Researcher: An arginine on a loop of our target, Gene 82 protein, is cradled by hydrogen bonds from the backbone of a 64-residue minibinder.

The target sequence is: MTPKPIRVFVYKNLHRTHREGKPWYSVQALEGDFKGRVIHRSGHVLLAHAKGVVRPAGRDKVRRERRKVVHAGIVGELISLLPQDFVGSKIAYNPYENDTFVHANTQAPFLGADRVYLSDSGVRAA

The starting binder is: SGWLFFEAKDLDGKPEIFSFRADLSEDQQVAVFEFRLKENPDFDPNDEKLKEELREYIRKVNAQ

Folding the sequences together gives this model.
């Protein structure tokens, strides 16, 4: 029986990148002994049963004040912190253009996916 | 739980938590850690002392 994955909130660091200048993600535990803490930083995060979360007050503050504030990310069950050979569709979020995370090709709201992979090429869902 | 948590100090002396799958072997965990150090701008990727500290942590956890 597979160990139960921990539920996490994953967001892109706005002021720090990994060694090669690529996206650097923070992984915050939503449960367990480390609830509320960043339990890892990585250039690669694979999540299960994941959905986008946008805090409207934070989005509205970013739009109004035009400053970098963490207010959005992906919630899901932590599966891996290693690079994956992942096939999925691009998920996008721009606080000046979107109210929520969206499918990049259609701009339809992203309602969740069985797997989401965050990496140097952005966010992909399958 | 299915995860191990190892705390290490970065180059500025600040703590960072590293999360590891508990079902991986020691060699696999060290390989993952080496990869993470290489990508992390806050750590020396060649820090052999830190890698040995991880090995000791894993041995301690497995002995419990």
């Amino acid at each position: 029986m597979t160990p139960k994955p921990i539920r996490v909130f994953v967001y892109k660091n706005l002021h720090r990148t990994h060694r090669e200048g690529k996206p650097w993600y923070s992984v915050q535990a939503l449960e367990g002994d480390f609830k509320g803490r960043v339990i890892h930083r990585s250039g690669h995060v694979l999540l299960a049963h994941a959905k986008g979360v946008v805090r409207p007050a934070g989005r509205d503050k970013v739009r109004r004040e035009r400053r970098k504030v963490v207010h959005a990310g992906i919630v899901g069950e932590l599966i891996s912190l290693l690079p994956q050979d992942f096939v999925g569709s691009k998920i996008a979020y721009n606080p000046y253009e979107n109210d929520t995370f969206v499918h990049a090709n259609t701009q339809a709201p992203f309602l969740g996916a069985d797997r989401v992979y965050l990496s140097d090429s952005g966010v992909r869902a399958a | 739980s299915g995860w191990l948590f190892f705390e290490a100090k970065d180059l500025d002396g600040k703590p960072e938590i590293f999360s590891f799958r508990a079902d991986l072997s020691e060699d696999q965990q060290v390989a993952v850690f080496e990869f993470r150090l290489k990508e992390n701008p806050d750590f020396d990727p060649n820090d052999e002392k830190l890698k040995e500290e991880l090995r000791e942590y894993i041995r301690k956890v497995n002995a419990q």

How do they fit together?

Modeller: That arginine is target R19, held by the end of the binder's first helix and the following loop. The binder's second strand runs alongside target I39 and H40, while its first strand and helix cover a hydrophobic stretch from target L78 to P83. All structures and binding effects here come from computation, not from measurement.

Researcher: What about G2->Y with W3->T? Binder G2 only grazes target P3 and K4, while W3, on the first strand, rests against target I6, L78, I79 and L81.

Modeller: The mutant ranks far lower, with no reliable binding pose. Threonine is probably too small to cover that hydrophobic patch, although the new tyrosine may also contribute.

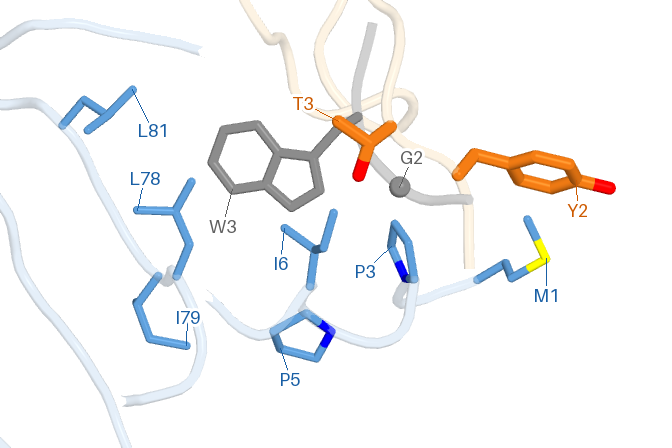
Binder W3->T and G2->Y near target P3, I6, L78, I79 and L81, with old side chains gray, new ones orange and target residues blue. In every panel, a dashed line is a polar contact in that particular model; a bond that most other predictions lack is treated as absent in the text.

Researcher: And E16->Q with F35->Y? On the second strand, E16 forms a salt bridge with target R16, and in the helix F35 touches target H44 and P83.

Modeller: That gives a predicted gain, and the mutant becomes the parent sequence. Q16 hydrogen-bonds to target R41, and Y35 stays against P83. The rearranged polar contacts may help, but this comparison cannot divide the credit.

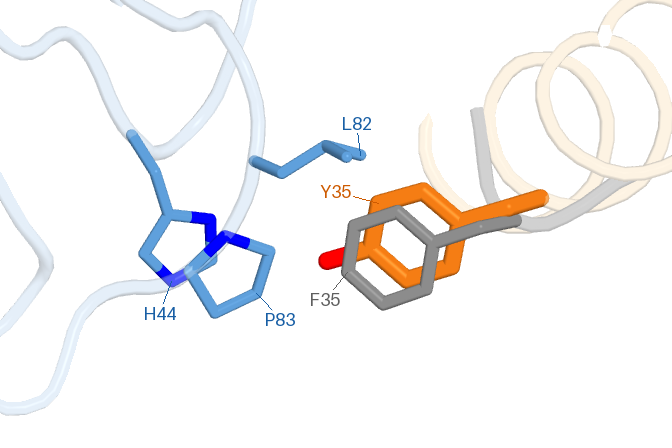
Binder F35->Y beside target H44, L82 and P83.

Researcher: How about S19->M with E39->N? Binder S19 hydrogen-bonds to target I39 and H40. Binder E39 lies against target H18 and W24, and hydrogen-bonds to H18 and the backbones of R19 and G43.

Modeller: The predicted loss is large, and the binder's placement becomes uncertain. Methionine could crowd the adjoining strands, or asparagine could fall short of the glutamate's partners.

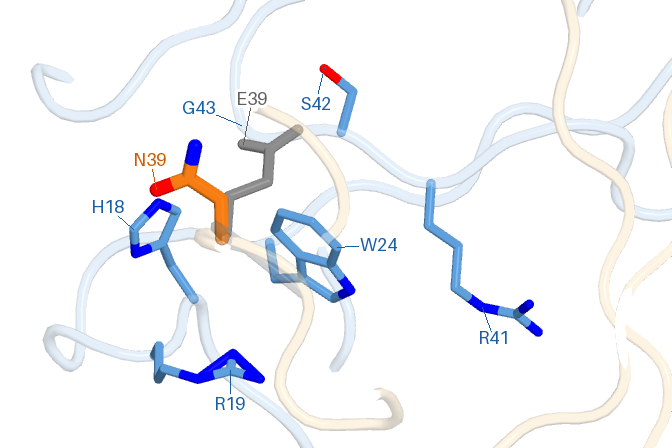
Binder E39->N among target H18, R19, W24 and G43.

Researcher: What does E39->D do alone, at that same site by target H18, R19, W24 and G43?

Modeller: It is predicted to be strongly deleterious, and no dependable pose emerges. Aspartate keeps the charge but is a methylene shorter, which suggests that this site needs glutamate's reach.

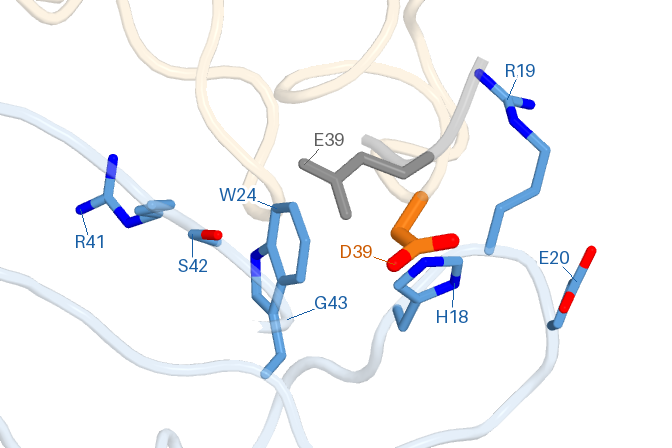
Binder E39->D, overlaid on the parent pose, with target H18, R19, W24 and G43.

Researcher: Take K38->D with P41->S. The backbone of K38 hydrogen-bonds to target R19, and P41, in the loop, leans on target W24.

Modeller: This pair ranks far below the parent sequence, without a trustworthy pose. Either substitution might disturb the turn around target R19, aspartate by weakening the helix or serine by removing proline's rigidity.

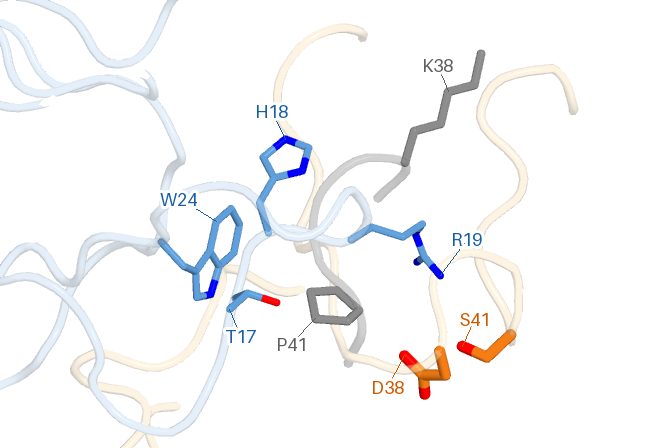
Binder P41->S and K38->D, overlaid on the parent pose, with target H18, R19 and W24.

Researcher: What about W3->L, where the tryptophan covers target L78, I79 and L81?

Modeller: A large predicted loss follows. L3 touches target I6 instead. Being hydrophobic is apparently insufficient, and the patch may need the broad face of the indole ring.

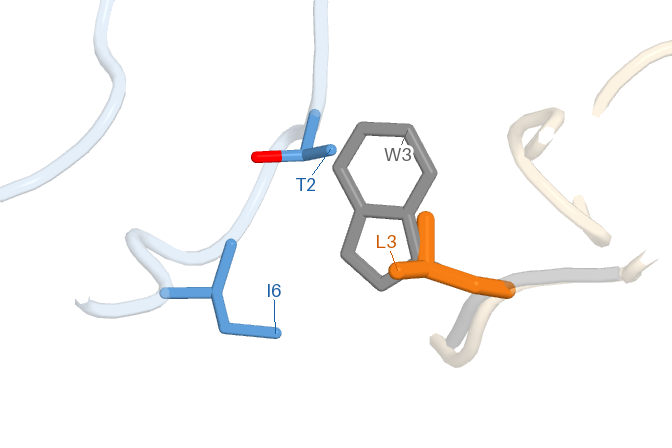
Binder W3->L near target T2 and I6, with the old binder overlaid on the new pose.

Researcher: And K38->D by itself, at the helix end whose backbone bonds to target R19?

Modeller: It ranks far lower and cannot be placed with confidence, so the earlier pair's loss need not involve P41->S. The original contact uses the backbone, so the cause is probably indirect. Aspartate is a poor helix former, and negative charge is unfavorable at a helix's C-terminal end.

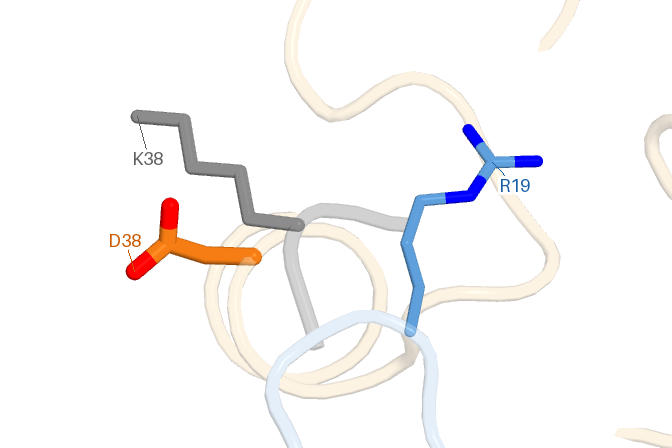
Binder K38->D beside target R19.

Researcher: How does W3->Y fare, replacing the tryptophan on target L78, I79 and L81?

Modeller: It is predicted to be strongly deleterious. Like leucine, tyrosine contacts only target I6. A single ring with a polar tip seems unable to stand in for tryptophan's fused rings.

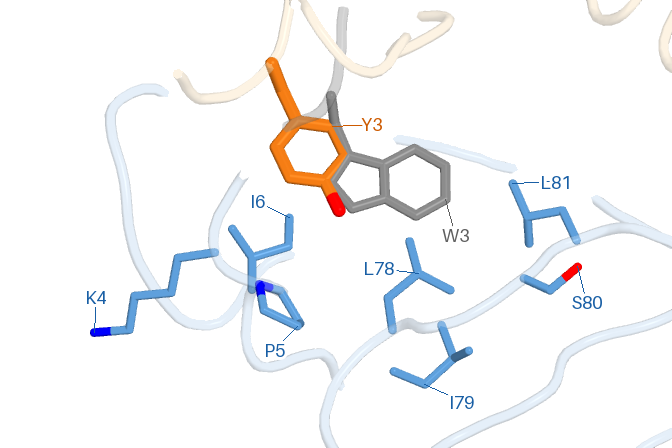
Binder W3->Y with target I6, L78, I79 and L81.

Researcher: Consider R36->Y in the helix. The arginine lies along target H40 and L81, hydrogen-bonding to H40 and the backbone of L81.

Modeller: The predicted gain is large, and this becomes the parent sequence. Y36 sits against the same residues without those hydrogen bonds. Elsewhere, Y35 picks up target L82 and E39 bonds to target S42, while Q16 loses its bond to target R41. A rigid ring plausibly fits the histidine and leucine surface better than a flexible, charged chain.

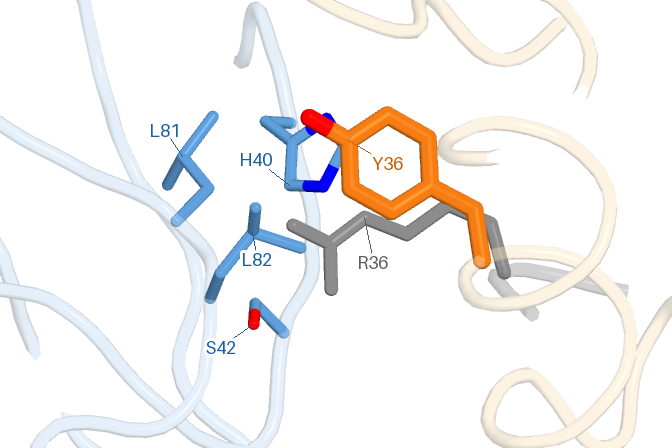
Binder R36->Y with target H40, S42, L81 and L82.

Researcher: What of N40->I with P45->E? In the loop, N40 touches target W24 and bonds through its backbone to target R19, which P45 also touches.

Modeller: The mutant ranks far lower, leaving no credible pose. Asparagine adopts turn conformations that branched isoleucine resists, so the loop may be distorted, though replacing the proline could also matter.

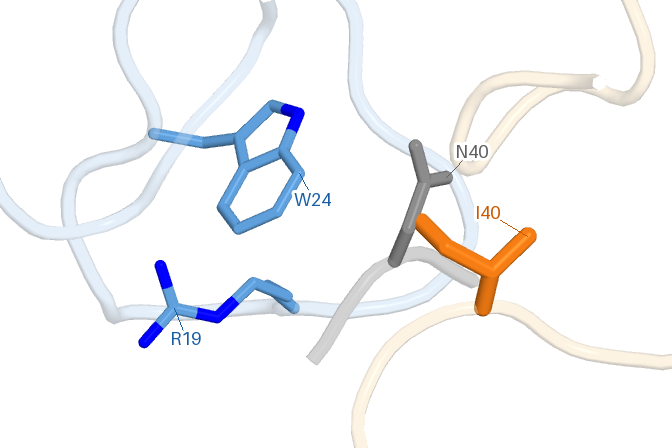
Binder N40->I beside target R19 and W24.

Researcher: And I17->F with Y36->L? I17, on the second strand, contacts target F34 and I39, and Y36 contacts target H40 and L81.

Modeller: Together they bring a large predicted loss. F17 adds target R37, but L36 retains only H40. Among other shifts, binder E7 loses its salt bridge to target R37, and binder F18 leaves H40. Leucine may underfill its site, or phenylalanine may displace its neighbors.

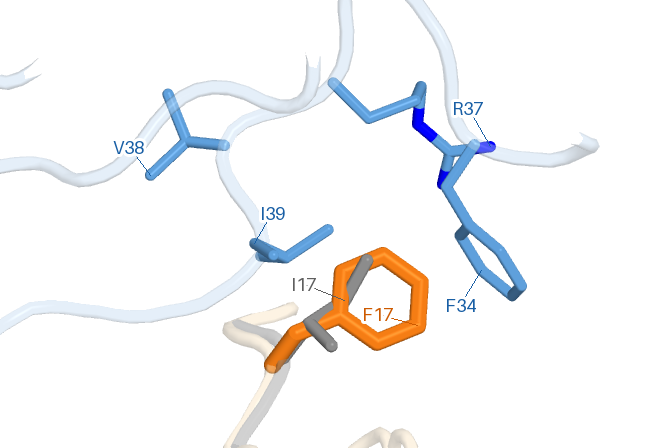
Binder I17->F with target F34, R37 and I39.

Researcher: What happens with E7->P and L37->M? E7 has that salt bridge to target R37, and the backbone of binder L37 bonds to target R19.

Modeller: They are predicted to be neutral, so the parent sequence stays. P7 has no lasting target contact, and M37 keeps the backbone bond. Binder P41 and P45 slip off target W24 and R19, respectively, while binder D23 meets target P3. The salt bridge appears dispensable.

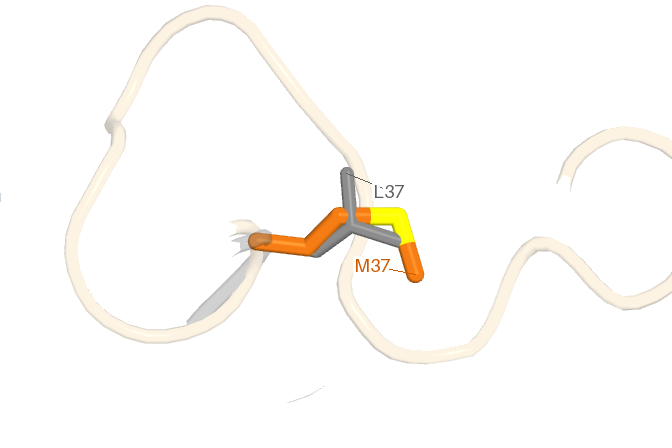
Binder L37->M, with no target residue near enough to draw.

Researcher: What about the reversion Y35->F? The tyrosine now hydrogen-bonds to target H44 and rests on L82 and P83.

Modeller: It ranks about level and is not carried forward. F35 still covers target L82 and P83, so the hydroxyl seems to add little in this background.

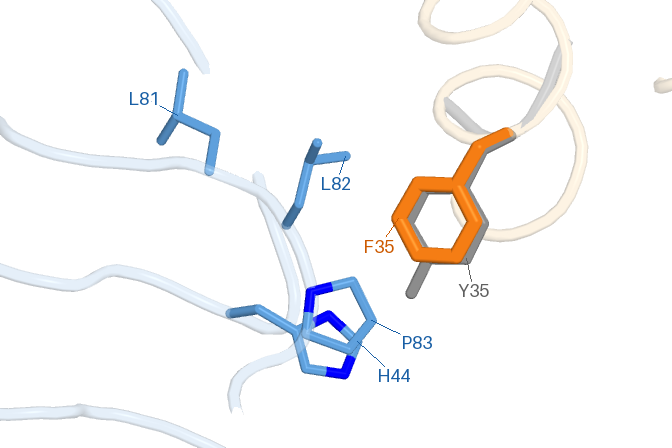
Binder Y35->F with target H44, L82 and P83.

Researcher: And P45->W, where the loop proline sits against target R19?

Modeller: The prediction is essentially unchanged, and the parent sequence is kept. W45 only brushes R19, and binder P41 loses contact with target W24. The packing from position 45 is probably peripheral.

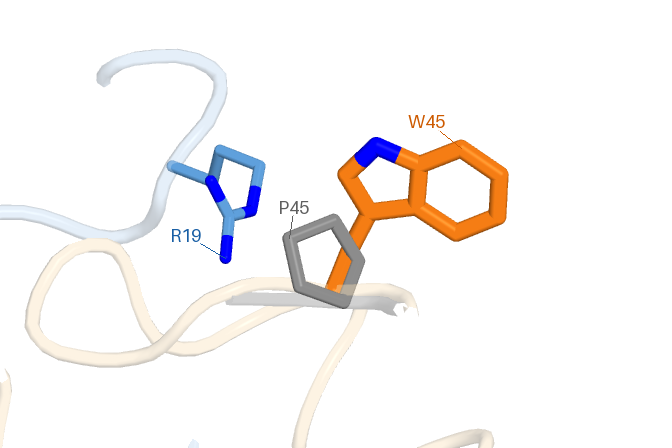
Binder P45->W near target R19.

Researcher: How about F5->W with Y35->W? F5, on the first strand, touches target F34 and I39, while Y35 meets target H44, L82 and P83.

Modeller: This mutant ranks lower. W5 adds target I6, and W35 keeps L82 and P83 without the bond to H44. Binder P41 also comes away from target R19. Since phenylalanine at 35 does without that bond, extra bulk at either position is the likelier cause.

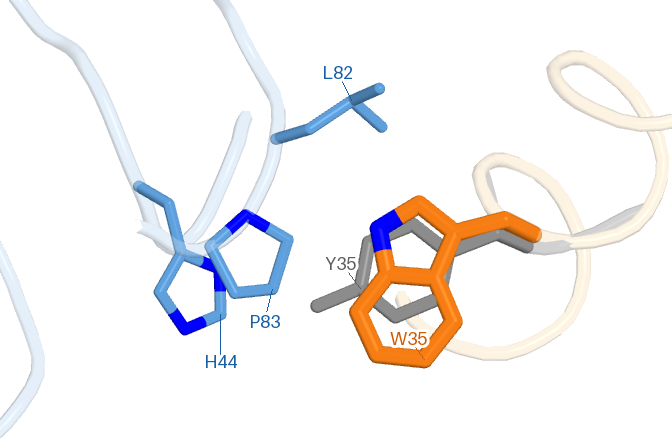
Binder Y35->W beside target H44, L82 and P83.

Researcher: What does P41->W do? That proline nestles against target R19 and W24.

Modeller: It is predicted to be strongly deleterious. W41 scarcely reaches R19, binder L37 loses its backbone bond to that arginine, and E39 loses its packing against target H18 and its bond to S42. The compact proline probably shapes the turn that positions those neighbors.

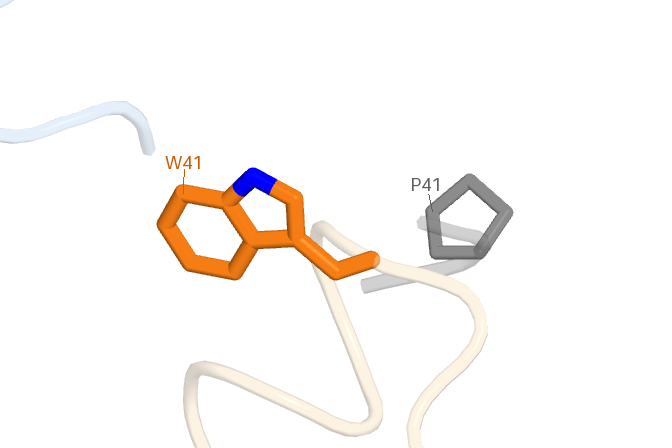
Binder P41->W, with the old binder overlaid on the new pose and no target residue near enough to draw.

Researcher: And Y36->F, at the ring lying on target H40 and L81?

Modeller: That substitution is predicted to be neutral, and Y36 stays. F36 keeps both contacts, which suggests that the advantage over arginine comes from the aromatic ring and needs no hydroxyl.

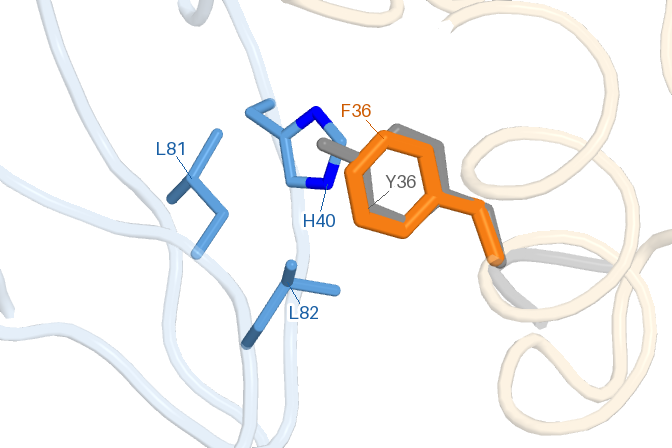
Binder Y36->F with target H40, L81 and L82.

Researcher: What about S19->A with Y35->F? S19 bonds to the backbone of target I39, and both touches and bonds to H40. Y35 contacts target H44, L82 and P83.

Modeller: The mutant ranks alongside the parent sequence, which is retained. A19 loses the bond to I39 but keeps its packing and backbone bond with H40, and F35 lies against the tyrosine's former partners. Small size may matter more than a hydroxyl at binder position 19.

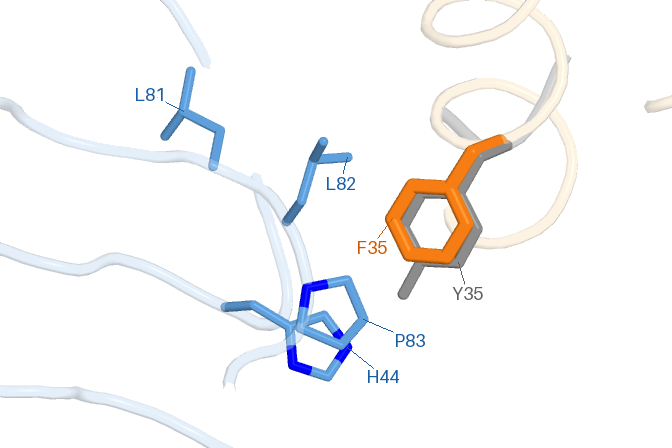
Binder Y35->F near target H44, L81, L82 and P83.

Researcher: And F5->V with F43->E? F5 covers target F34 and I39, and the backbone of binder F43 bonds to target R19.

Modeller: The result is a large predicted loss, with no well-defined pose. Valine may leave the hydrophobic patch uncovered, or glutamate may unsettle the loop, and there are no contacts to distinguish these explanations.

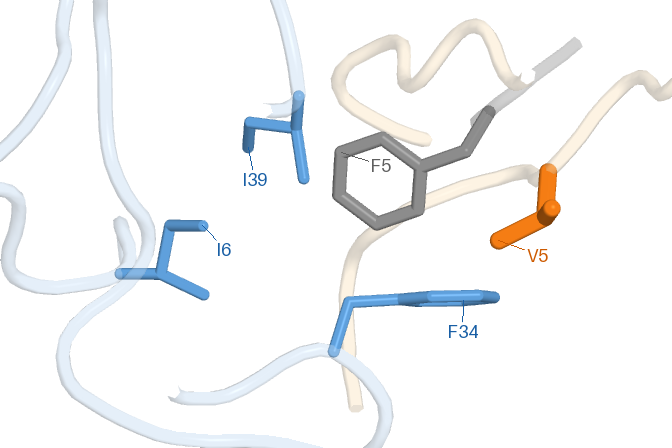
Binder F5->V with target I6, F34 and I39.

Researcher: Which design comes out best overall?

Modeller: The one carrying E16->Q, F35->Y and R36->Y. It ranks far higher than the start, and its interface is predicted with confidence.

Its sequence is: SGWLFFEAKDLDGKPQIFSFRADLSEDQQVAVFEYYLKENPDFDPNDEKLKEELREYIRKVNAQ

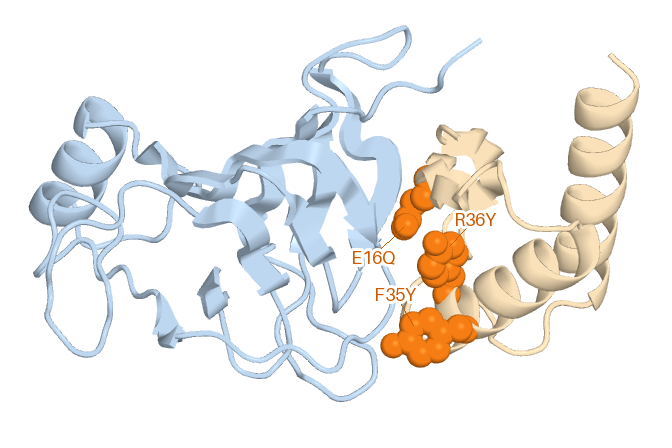
The final complex, with the target pale blue, the binder pale orange and the substituted side chains Q16, Y35 and Y36 as orange spheres.

Researcher: So what does this target want from a binder?

Modeller: The predictions favor rings matched to each hydrophobic patch. That means tryptophan at binder position 3 for target L78, I79 and L81, and tyrosine or phenylalanine at 36 for target H40 and L81. Either of those smaller rings also serves at 35, over target L82 and P83. Binder F5 and I17 cover target F34 and I39, and serine or alanine fits at 19, though evidence for these three positions comes only from paired substitutions.

Around target R19, the predictions favor preserving the binder's helix end and turn, with lysine at 38, glutamate's full reach at 39 and proline at 41. They argue against leucine or tyrosine at 3, aspartate at 38 or 39, and tryptophan at 41, while positions 7 and 45 look more forgiving. Even where the binder grips through its backbone, the side chains appear to need to support that backbone's shape.